Mutations in a nanobody designed against an Opitutae XRE family transcriptional regulator

The starting design is a 117-residue nanobody (VHH), modelled with its CDRs against helices and neighbouring loops of the target, an XRE family transcriptional regulator from Opitutae. Every structure and binding outcome here comes from computation, and none is measured.

Target: MKTQNLIPLDPPGTILLQEFIEPMGLTQKACAAGSGIPYVRFNELIHGKRRISGEYALRLGYFFQMEPQFWINLQADYDLRKASRVQGNLKNKIHPASELIAV

Starting design: QVQLVESGGGLVQAGDSLRLSCAASGRDYSKYMLGWFRQAPGKERERVASIAGKRGFADYADSVKGRFTISRDNAKRTLYLQMNTLKPEDTAVYYCAAGKPGDPTYWGQGTQVTVSS

The two are predicted to dock like this:
């Protein structure tokens, strides 16, 4: 039985904008300056045109006072969930390694 | 301009659970990231857990992952820390904090948690 309670699939940039920047009353320009990420690249993060790298996770972590790992996990969670929604039947096509080891 | 008041601390034995509460008052409460910090005697204050965003994105120090749960009730303006499987090394003064970039961090007065072996 599949659950019907899927969490909305938001890109990391959408979460950064709508859950951090906007509620805190900050501008993208101020966040770019404060984090040290060039404005053009910061804008690309917001619009989903640039993924969150390790360097940017550090910069965002220090600026927003979240662990850098939070930002990496946000990107990884999005990637996995997106792939899962597109590739629904992989379990039927892929045999577990334990089947290869059985006598 | 946020005021924070912690409660729920006490003396417990190793393995016990304890729930801390933090009552928040002041303007623009929802604009702040909230968190729990702790400071043992002679040590620097360290972050325990934080919660941010409308959806409540939580983040934890490695030392408490799986044992502590941060949560909040925005209607009651209250932040919680559920502390399970307490250990003597969790002994500290626990502080509630509210912050955002560009503003000073607001701190509560702290509540003592003591875990005896």
């Amino acid at each position: 039985m599949k659950t019907q309670n899927l969490i909305p699939l938001d890109p990391p940039g959408t979460i950064l904008l709508q859950e951090f920047i906007e509620p805190m009353g900050l501008t993208q320009k101020a966040c770019a300056a404060g984090s040290g990420i060039p404005y053009v690249r910061f804008n690309e993060l917001i619009h989903g045109k640039r993924r969150i790298s390790g360097e940017y996770a550090l910069r965002l972590g220090y600026f927003f006072q979240m662990e850098p790992q939070f930002w990496i996990n946000l990107q990884a969670d999005y990637d996995l969930r997106k792939a899962s929604r597109v590739q629904g039947n992989l379990k039927n096509k892929i045999h577990p390694a334990s089947e290869l080891i059985a006598v | 301009q946020v005021q924070l008041v912690e409660s729920g601390g006490g003396l417990v034995q190793a393995g016990d659970s304890l729930r801390l509460s933090c009552a928040a008052s002041g303007r623009d409460y929802s604009k702040y990231m909230l968190g729990w910090f702790r400071q043992a005697p002679g040590k620097e204050r360290e972050r325990v857990a934080s919660i941010a965003g409308k959806r409540g994105f939580a983040d934890y120090a490695d030392s408490v992952k799986g044992r502590f749960t941060i949560s909040r009730d925005n209607a009651k303006r209250t932040l919680y820390l559920q502390m399970n499987t307490l250990k003597p090394e969790d002994t500290a003064v626990y502080y509630c904090a509210a912050g955002k970039p560009g503003d000073p961090t607001y701190w509560g007065q702290g509540t003592q948690v003591t875990v005896s072996s």

Numbering is sequential along each chain and follows no antibody scheme. CDR2 supplies much of the interface. Its Phe57 lies against target Ile15, Glu19 and Phe70, Ala52 meets target Phe20, and Arg55 forms salt bridges with target Asp10 and Glu19. Binder Met33, Arg47 and Asp59 line the target loop from Gln65 to Glu67. In CDR3, Lys100 contacts target Met24, while Pro101 rests on target Leu26, Phe63 and Phe64. Each mutant is made from and compared with the reference, the best design so far.

The S50R mutant is predicted to be a stronger binder than the starting design. Ser50 in CDR2 only grazes target Gln65 and Met66, whereas arginine lies against both and hydrogen-bonds to the Gln65 backbone. The longer side chain probably spans a gap that serine leaves open, and its charge suits the nearby target Glu67. This mutant becomes the reference.

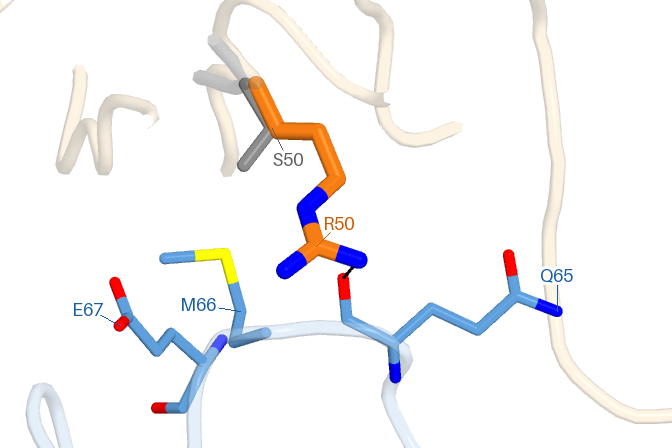
S50R beside target Gln65, Met66 and Glu67, with the old side chain in gray, the new one in orange and target residues in blue. These views use one predicted model apiece and draw its polar contacts as dashes; the discussion ignores those that don't recur across predictions.

The sequence containing G102F is predicted to bind far more loosely. Gly102 in CDR3 has no consistent target contact, and with phenylalanine there the nanobody cannot be placed reliably. The loop may need glycine's small size or flexibility next to binder Pro101, so glycine stays.

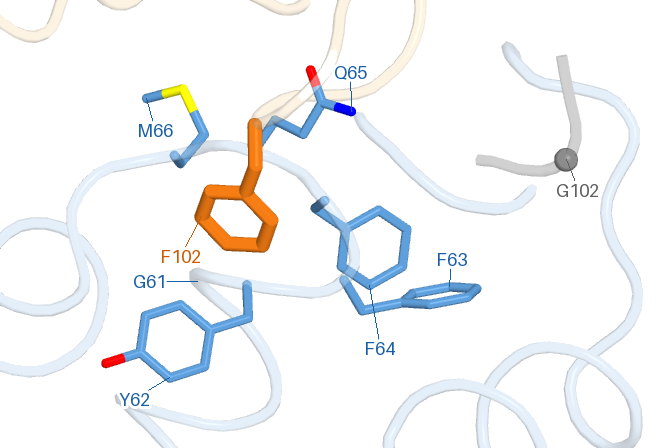
G102F overlaid on the reference pose, near target Tyr62, Phe63, Phe64 and Gln65.

For the binder carrying K54R+D59L, predicted association is strongly disfavored relative to the reference. In CDR2, Lys54 has a backbone hydrogen bond with target Glu19, while Asp59 contacts target Met66 and Glu67 and hydrogen-bonds to the Glu67 backbone. The mutant has no dependable bound model. A leucine side chain cannot make aspartate's hydrogen bond, which may matter, but the mutations cannot be judged separately. Neither is kept.

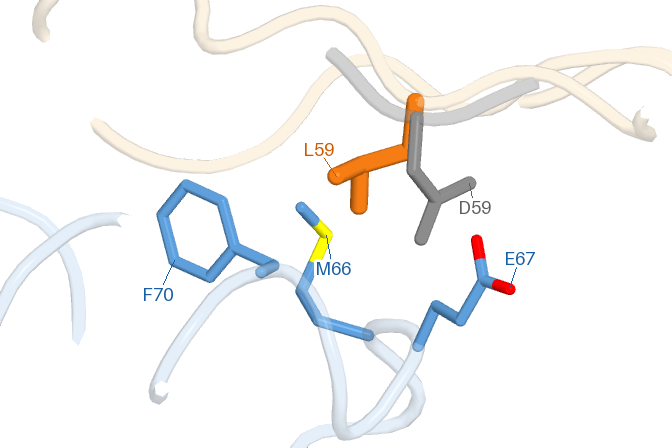
D59L overlaid on the reference pose, with target Met66, Glu67 and Phe70.

The computed outcome of K54Y+F57Y is a large loss of target engagement. The pair replaces the CDR2 lysine beside target Glu19 with a bulky ring and adds a hydroxyl to the ring facing target Ile15, Glu19 and Phe70. No clear binding orientation emerges. Either the bulk or a poorly accommodated hydroxyl could be responsible, and both mutations are dropped.

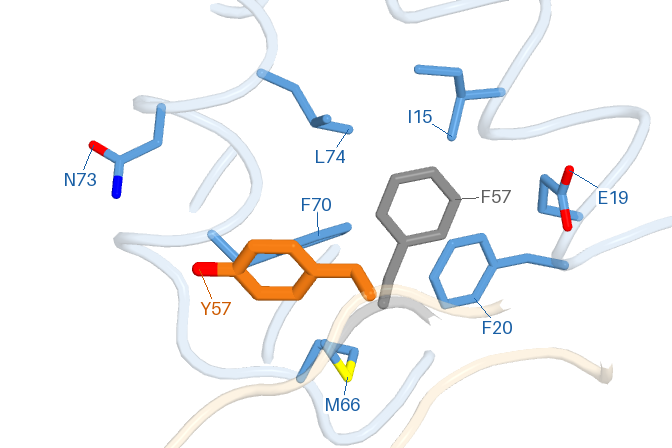
F57Y overlaid on the reference pose, among target Ile15, Glu19, Phe20 and Phe70.

Mutant K100R is predicted to be sharply affinity-lowering. Lys100 in CDR3 leans on target Met24, and with arginine the placement of the binder becomes uncertain. Both side chains are long and positive, and the contacts do not explain so large an effect. The reference is unchanged.

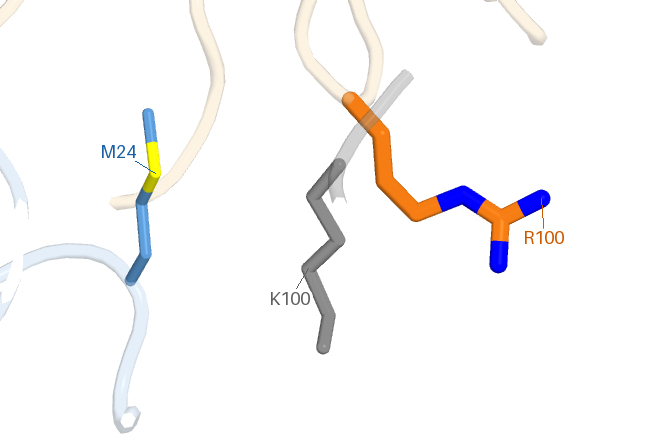
K100R next to target Met24.

In this binder, K31N+R50S greatly reduces predicted binding. Lys31 in CDR1 only brushes target Pro23 and Met24, while Arg50 holds target Gln65 and Met66. The mutant yields no reliable complex and is set aside. Undoing the favorable S50R plausibly accounts for part of the loss, though the asparagine may also contribute.

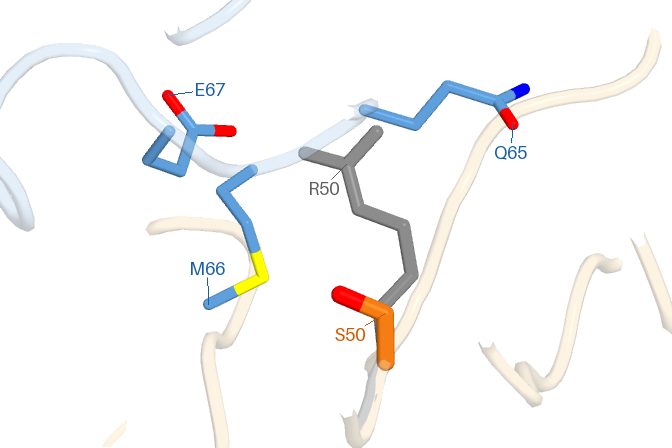
R50S beside target Gln65, Met66 and Glu67.

The S30E mutant is about the same as the reference in predicted binding. Serine and glutamate at this CDR1 position both make only glancing contact with target Pro23. The site appears peripheral enough for a new negative charge to stay in solvent, and the mutation is not carried forward.

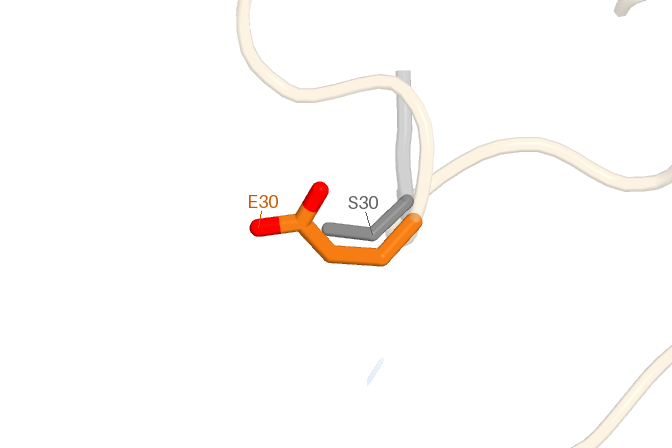
S30E, with no target residue near enough to be drawn.

The sequence containing F57H is expected to bind much more loosely. Phe57 covers target Ile15, Glu19 and Phe70, and the histidine mutant has no well-defined position on the target. Histidine keeps a flat ring but is smaller and more polar. Burying its nitrogens against this largely hydrophobic patch is probably costly, and phenylalanine stays.

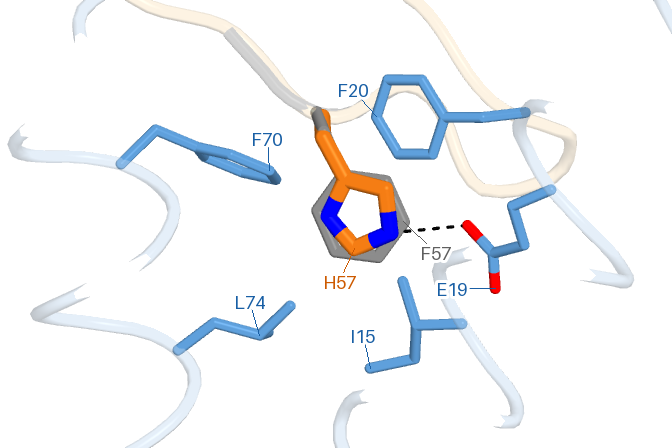
F57H among target Ile15, Glu19, Phe20, Phe70 and Leu74.

For the binder carrying S30L+G53Y, modelled association is heavily disfavored. In the reference, Ser30 skims target Pro23 and CDR2 Gly53 skims target Glu19. The mutant's contacts cannot be assigned with confidence. Because position 30 tolerates glutamate, replacing glycine with a large ring is the likelier cause, although neither mutation is tested alone. Both are discarded.

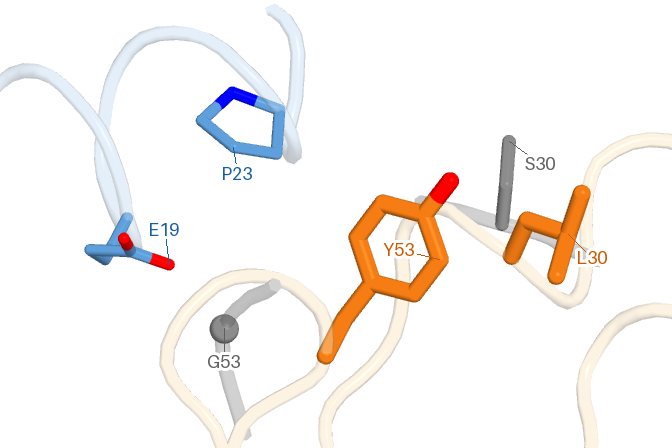
S30L+G53Y overlaid on the reference pose, with target Glu19 and Pro23.

The predicted outcome of M33L is essentially no change in engagement. Leucine at this CDR1 position sits against target Gln65 and Met66 just as methionine does, suggesting that either medium-sized hydrophobic side chain serves. Binder Arg50 gains a salt bridge with target Glu67, without evident net benefit. The reference keeps Met33.

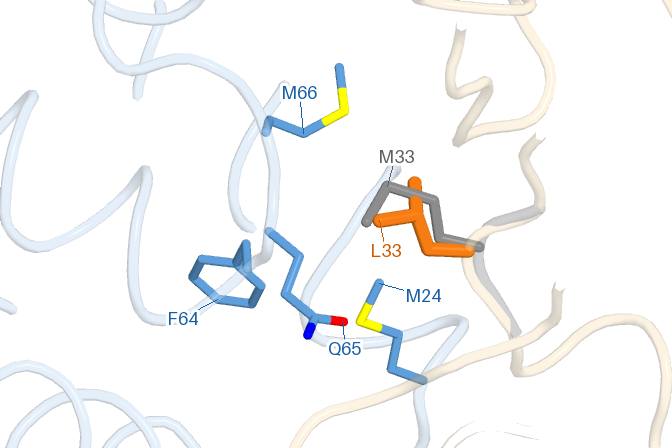
M33L near target Met24, Phe64, Gln65 and Met66.

Mutant A52P+D59E is computed to be strongly affinity-lowering. In the reference, Ala52 touches target Phe20 and Asp59 hydrogen-bonds to the backbone of target Glu67, but the mutant gives no trustworthy arrangement to compare. Proline could distort CDR2 here, or glutamate's extra methylene could misplace the hydrogen-bonding group. The pair is not kept.

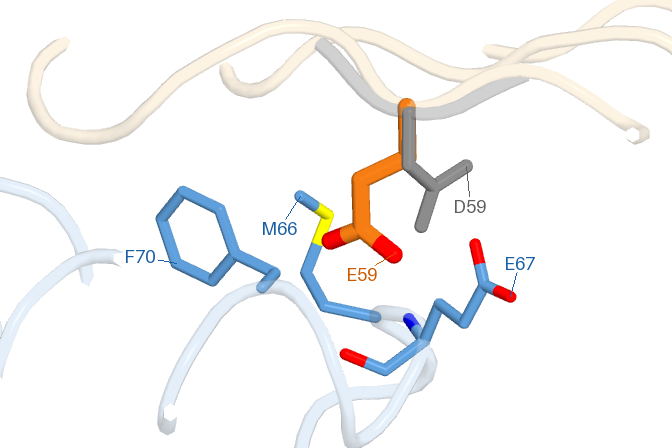
D59E overlaid on the reference pose, with target Met66, Glu67 and Phe70.

In this binder, G99Y+K100R boosts predicted binding. Gly99 in CDR3 has no stable contact, while Tyr99 rests against target Gln65. Position 100 changes from lysine leaning on target Met24 to arginine hydrogen-bonding to its backbone, and binder Lys31 now lies against Met24. K100R alone is a large predicted loss on the same reference, so tyrosine makes the difference when arginine is present, perhaps by steadying the loop. Whether it would help without arginine is untested. The new reference carries S50R+G99Y+K100R.

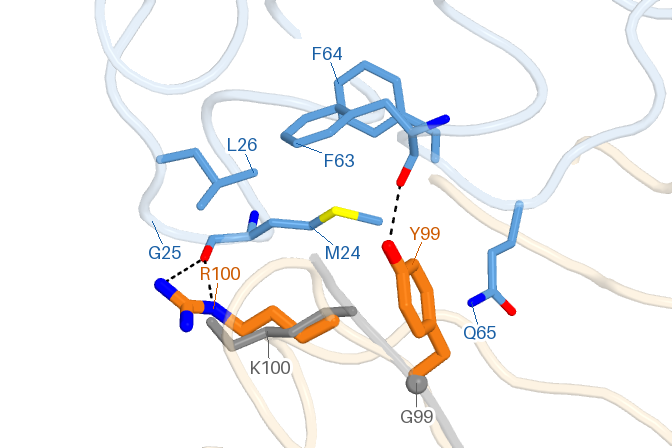
G99Y+K100R with target Met24, Gly25, Phe63, Phe64 and Gln65.

The G53R mutant is predicted to be a far weaker binder than this reference. Gly53 has only marginal contact with target Glu19, and although arginine could in principle pair with that acid, no convincing complex results. Together with the earlier mutant containing G53Y, this suggests that the CDR2 turn lacks room for a large side chain or needs a backbone shape that favors glycine. Gly53 stays.

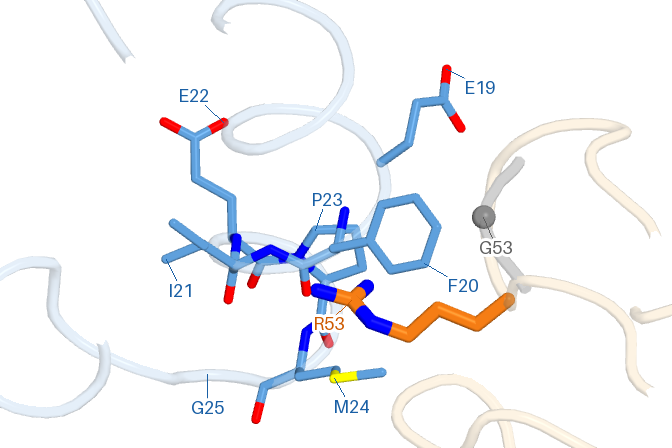
G53R overlaid on the reference pose, along the target stretch from Glu19 to Gly25.

The sequence containing G53R+Y99R is modelled as binding far more loosely. It repeats the CDR2 mutation and removes the CDR3 ring that covers target Gln65, and its binding mode is unresolved. Since G53R alone produces a large loss, little can be learned about arginine at position 99. The reference stands.

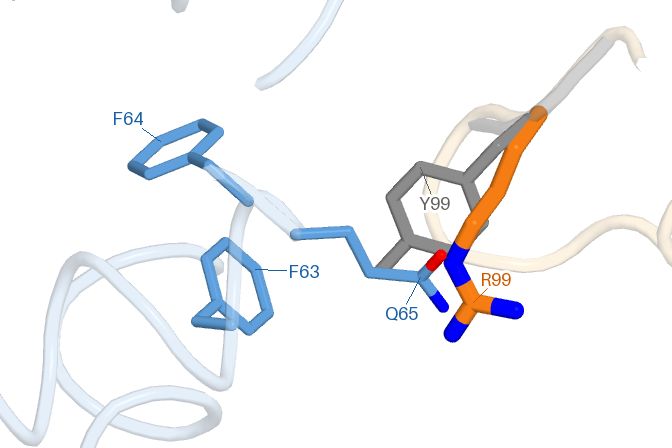
Y99R overlaid on the reference pose, beside target Phe63, Phe64 and Gln65.

For the binder carrying F57Y+D59Q, predicted association is disfavored relative to the reference. Tyr57 keeps the contacts with target Ile15, Glu19 and Phe70 and adds Phe20. Gln59 still touches target Met66 but loses Glu67, including the backbone hydrogen bond. Elsewhere, binder Ala52 reaches target Met66 and binder Arg100 bonds to the backbone of target Gly25, while binder Arg50 no longer lies against target Gln65. The weaker hold on the Gln65 to Glu67 loop may outweigh the additions, or the tyrosine hydroxyl may carry its own cost. Neither mutation is retained.

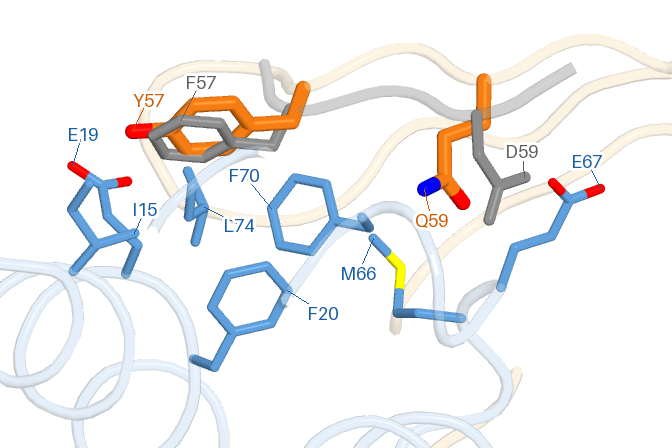
F57Y+D59Q with target Ile15, Glu19, Phe20, Met66, Glu67 and Phe70.

The computed outcome of F57V is a loss of engagement. Valine keeps target Glu19 and Phe70 and picks up Phe20, but no longer reaches Ile15. Binder Gly53 gains a backbone-to-backbone hydrogen bond with target Glu19, while binder Asp59 loses its packing against target Glu67. The loss is milder than with histidine on the earlier reference, which suggests that hydrophobic character matters most here and that the full phenyl ring adds useful reach. Phe57 stays.

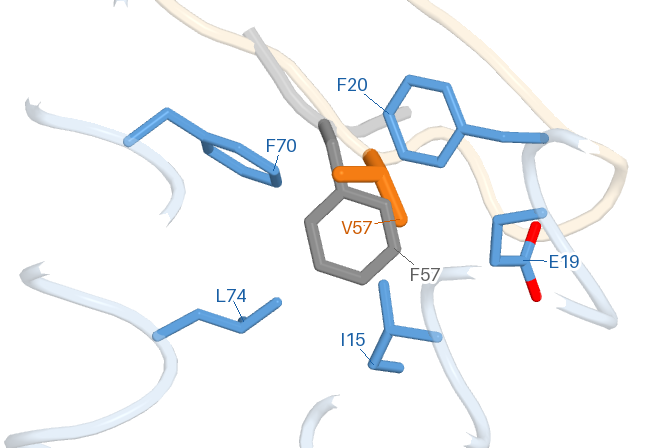
F57V among target Ile15, Glu19, Phe20, Phe70 and Leu74.

Mutant K54P is predicted to be affinity-enhancing. Lys54 has a backbone hydrogen bond with target Glu19, whereas proline nestles against Glu19 and Pro23. The neighbouring binder Arg55 gives up its salt bridge with target Glu19. A compact nonpolar ring against the helix, perhaps with a stiffer CDR2 turn, appears to be worth more than the polar contacts lost. The mutation is carried forward.

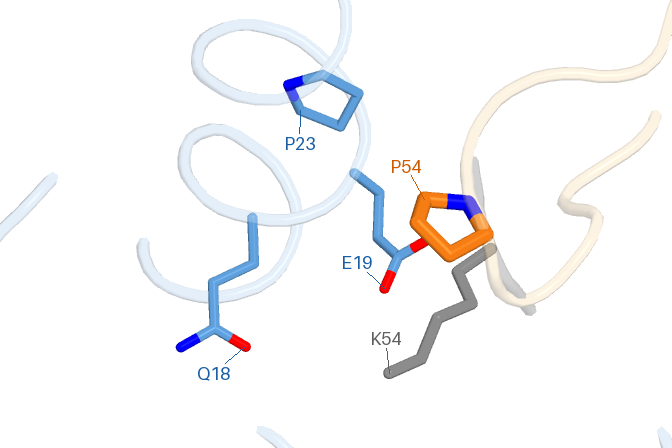
K54P beside target Gln18, Glu19 and Pro23.

The best design overall is S50R+K54P+G99Y+K100R. It is predicted to bind far better than the starting design, with moderate confidence in the modelled interface.

Final design: QVQLVESGGGLVQAGDSLRLSCAASGRDYSKYMLGWFRQAPGKERERVARIAGPRGFADYADSVKGRFTISRDNAKRTLYLQMNTLKPEDTAVYYCAAYRPGDPTYWGQGTQVTVSS

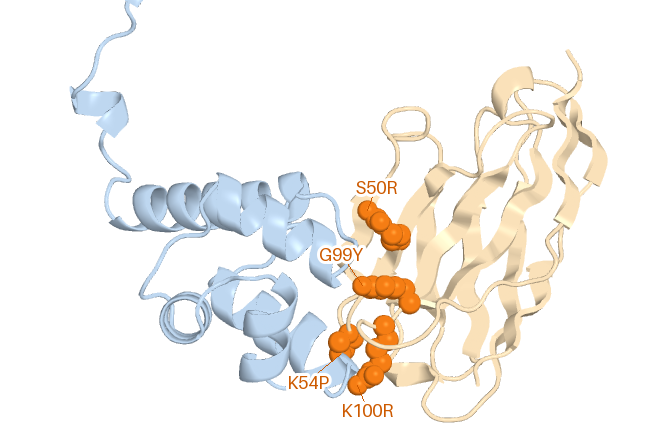
The whole final complex, with the target in pale blue, the binder in pale orange and the side chains that differ from the start as orange spheres.

The predictions favor a binder that covers this target's hydrophobic helical surface and hydrogen-bonds to the exposed backbone beside it. In CDR2, that means phenylalanine at 57 against target Ile15 and Phe70, glycine at 53, and proline at 54 against target Glu19 and Pro23, alongside the retained Ala52 on target Phe20 and Arg55 paired with target Asp10. The target's Gln65 to Glu67 loop is best served by binder Arg50 and Asp59 bonding to its backbone, with methionine or leucine at 33. Asp59 sits close to the like charge of target Glu67, which the salt bridges from binder Arg47 and Arg50 may offset.

In CDR3, the predictions favor Tyr99 and Arg100 together. In the final model the tyrosine lies against target Phe64 and Gln65 and bonds to the Phe63 backbone, the arginine bonds to the backbones of target Met24 and Gly25, and binder Pro101 covers target Met24, Leu26 and Phe63. The predictions argue against large side chains in place of binder Gly53 or Gly102, a smaller or more polar residue at 57, and Arg100 without Tyr99. Replacing Asp59 also looks unfavorable, though that evidence comes only from double mutants.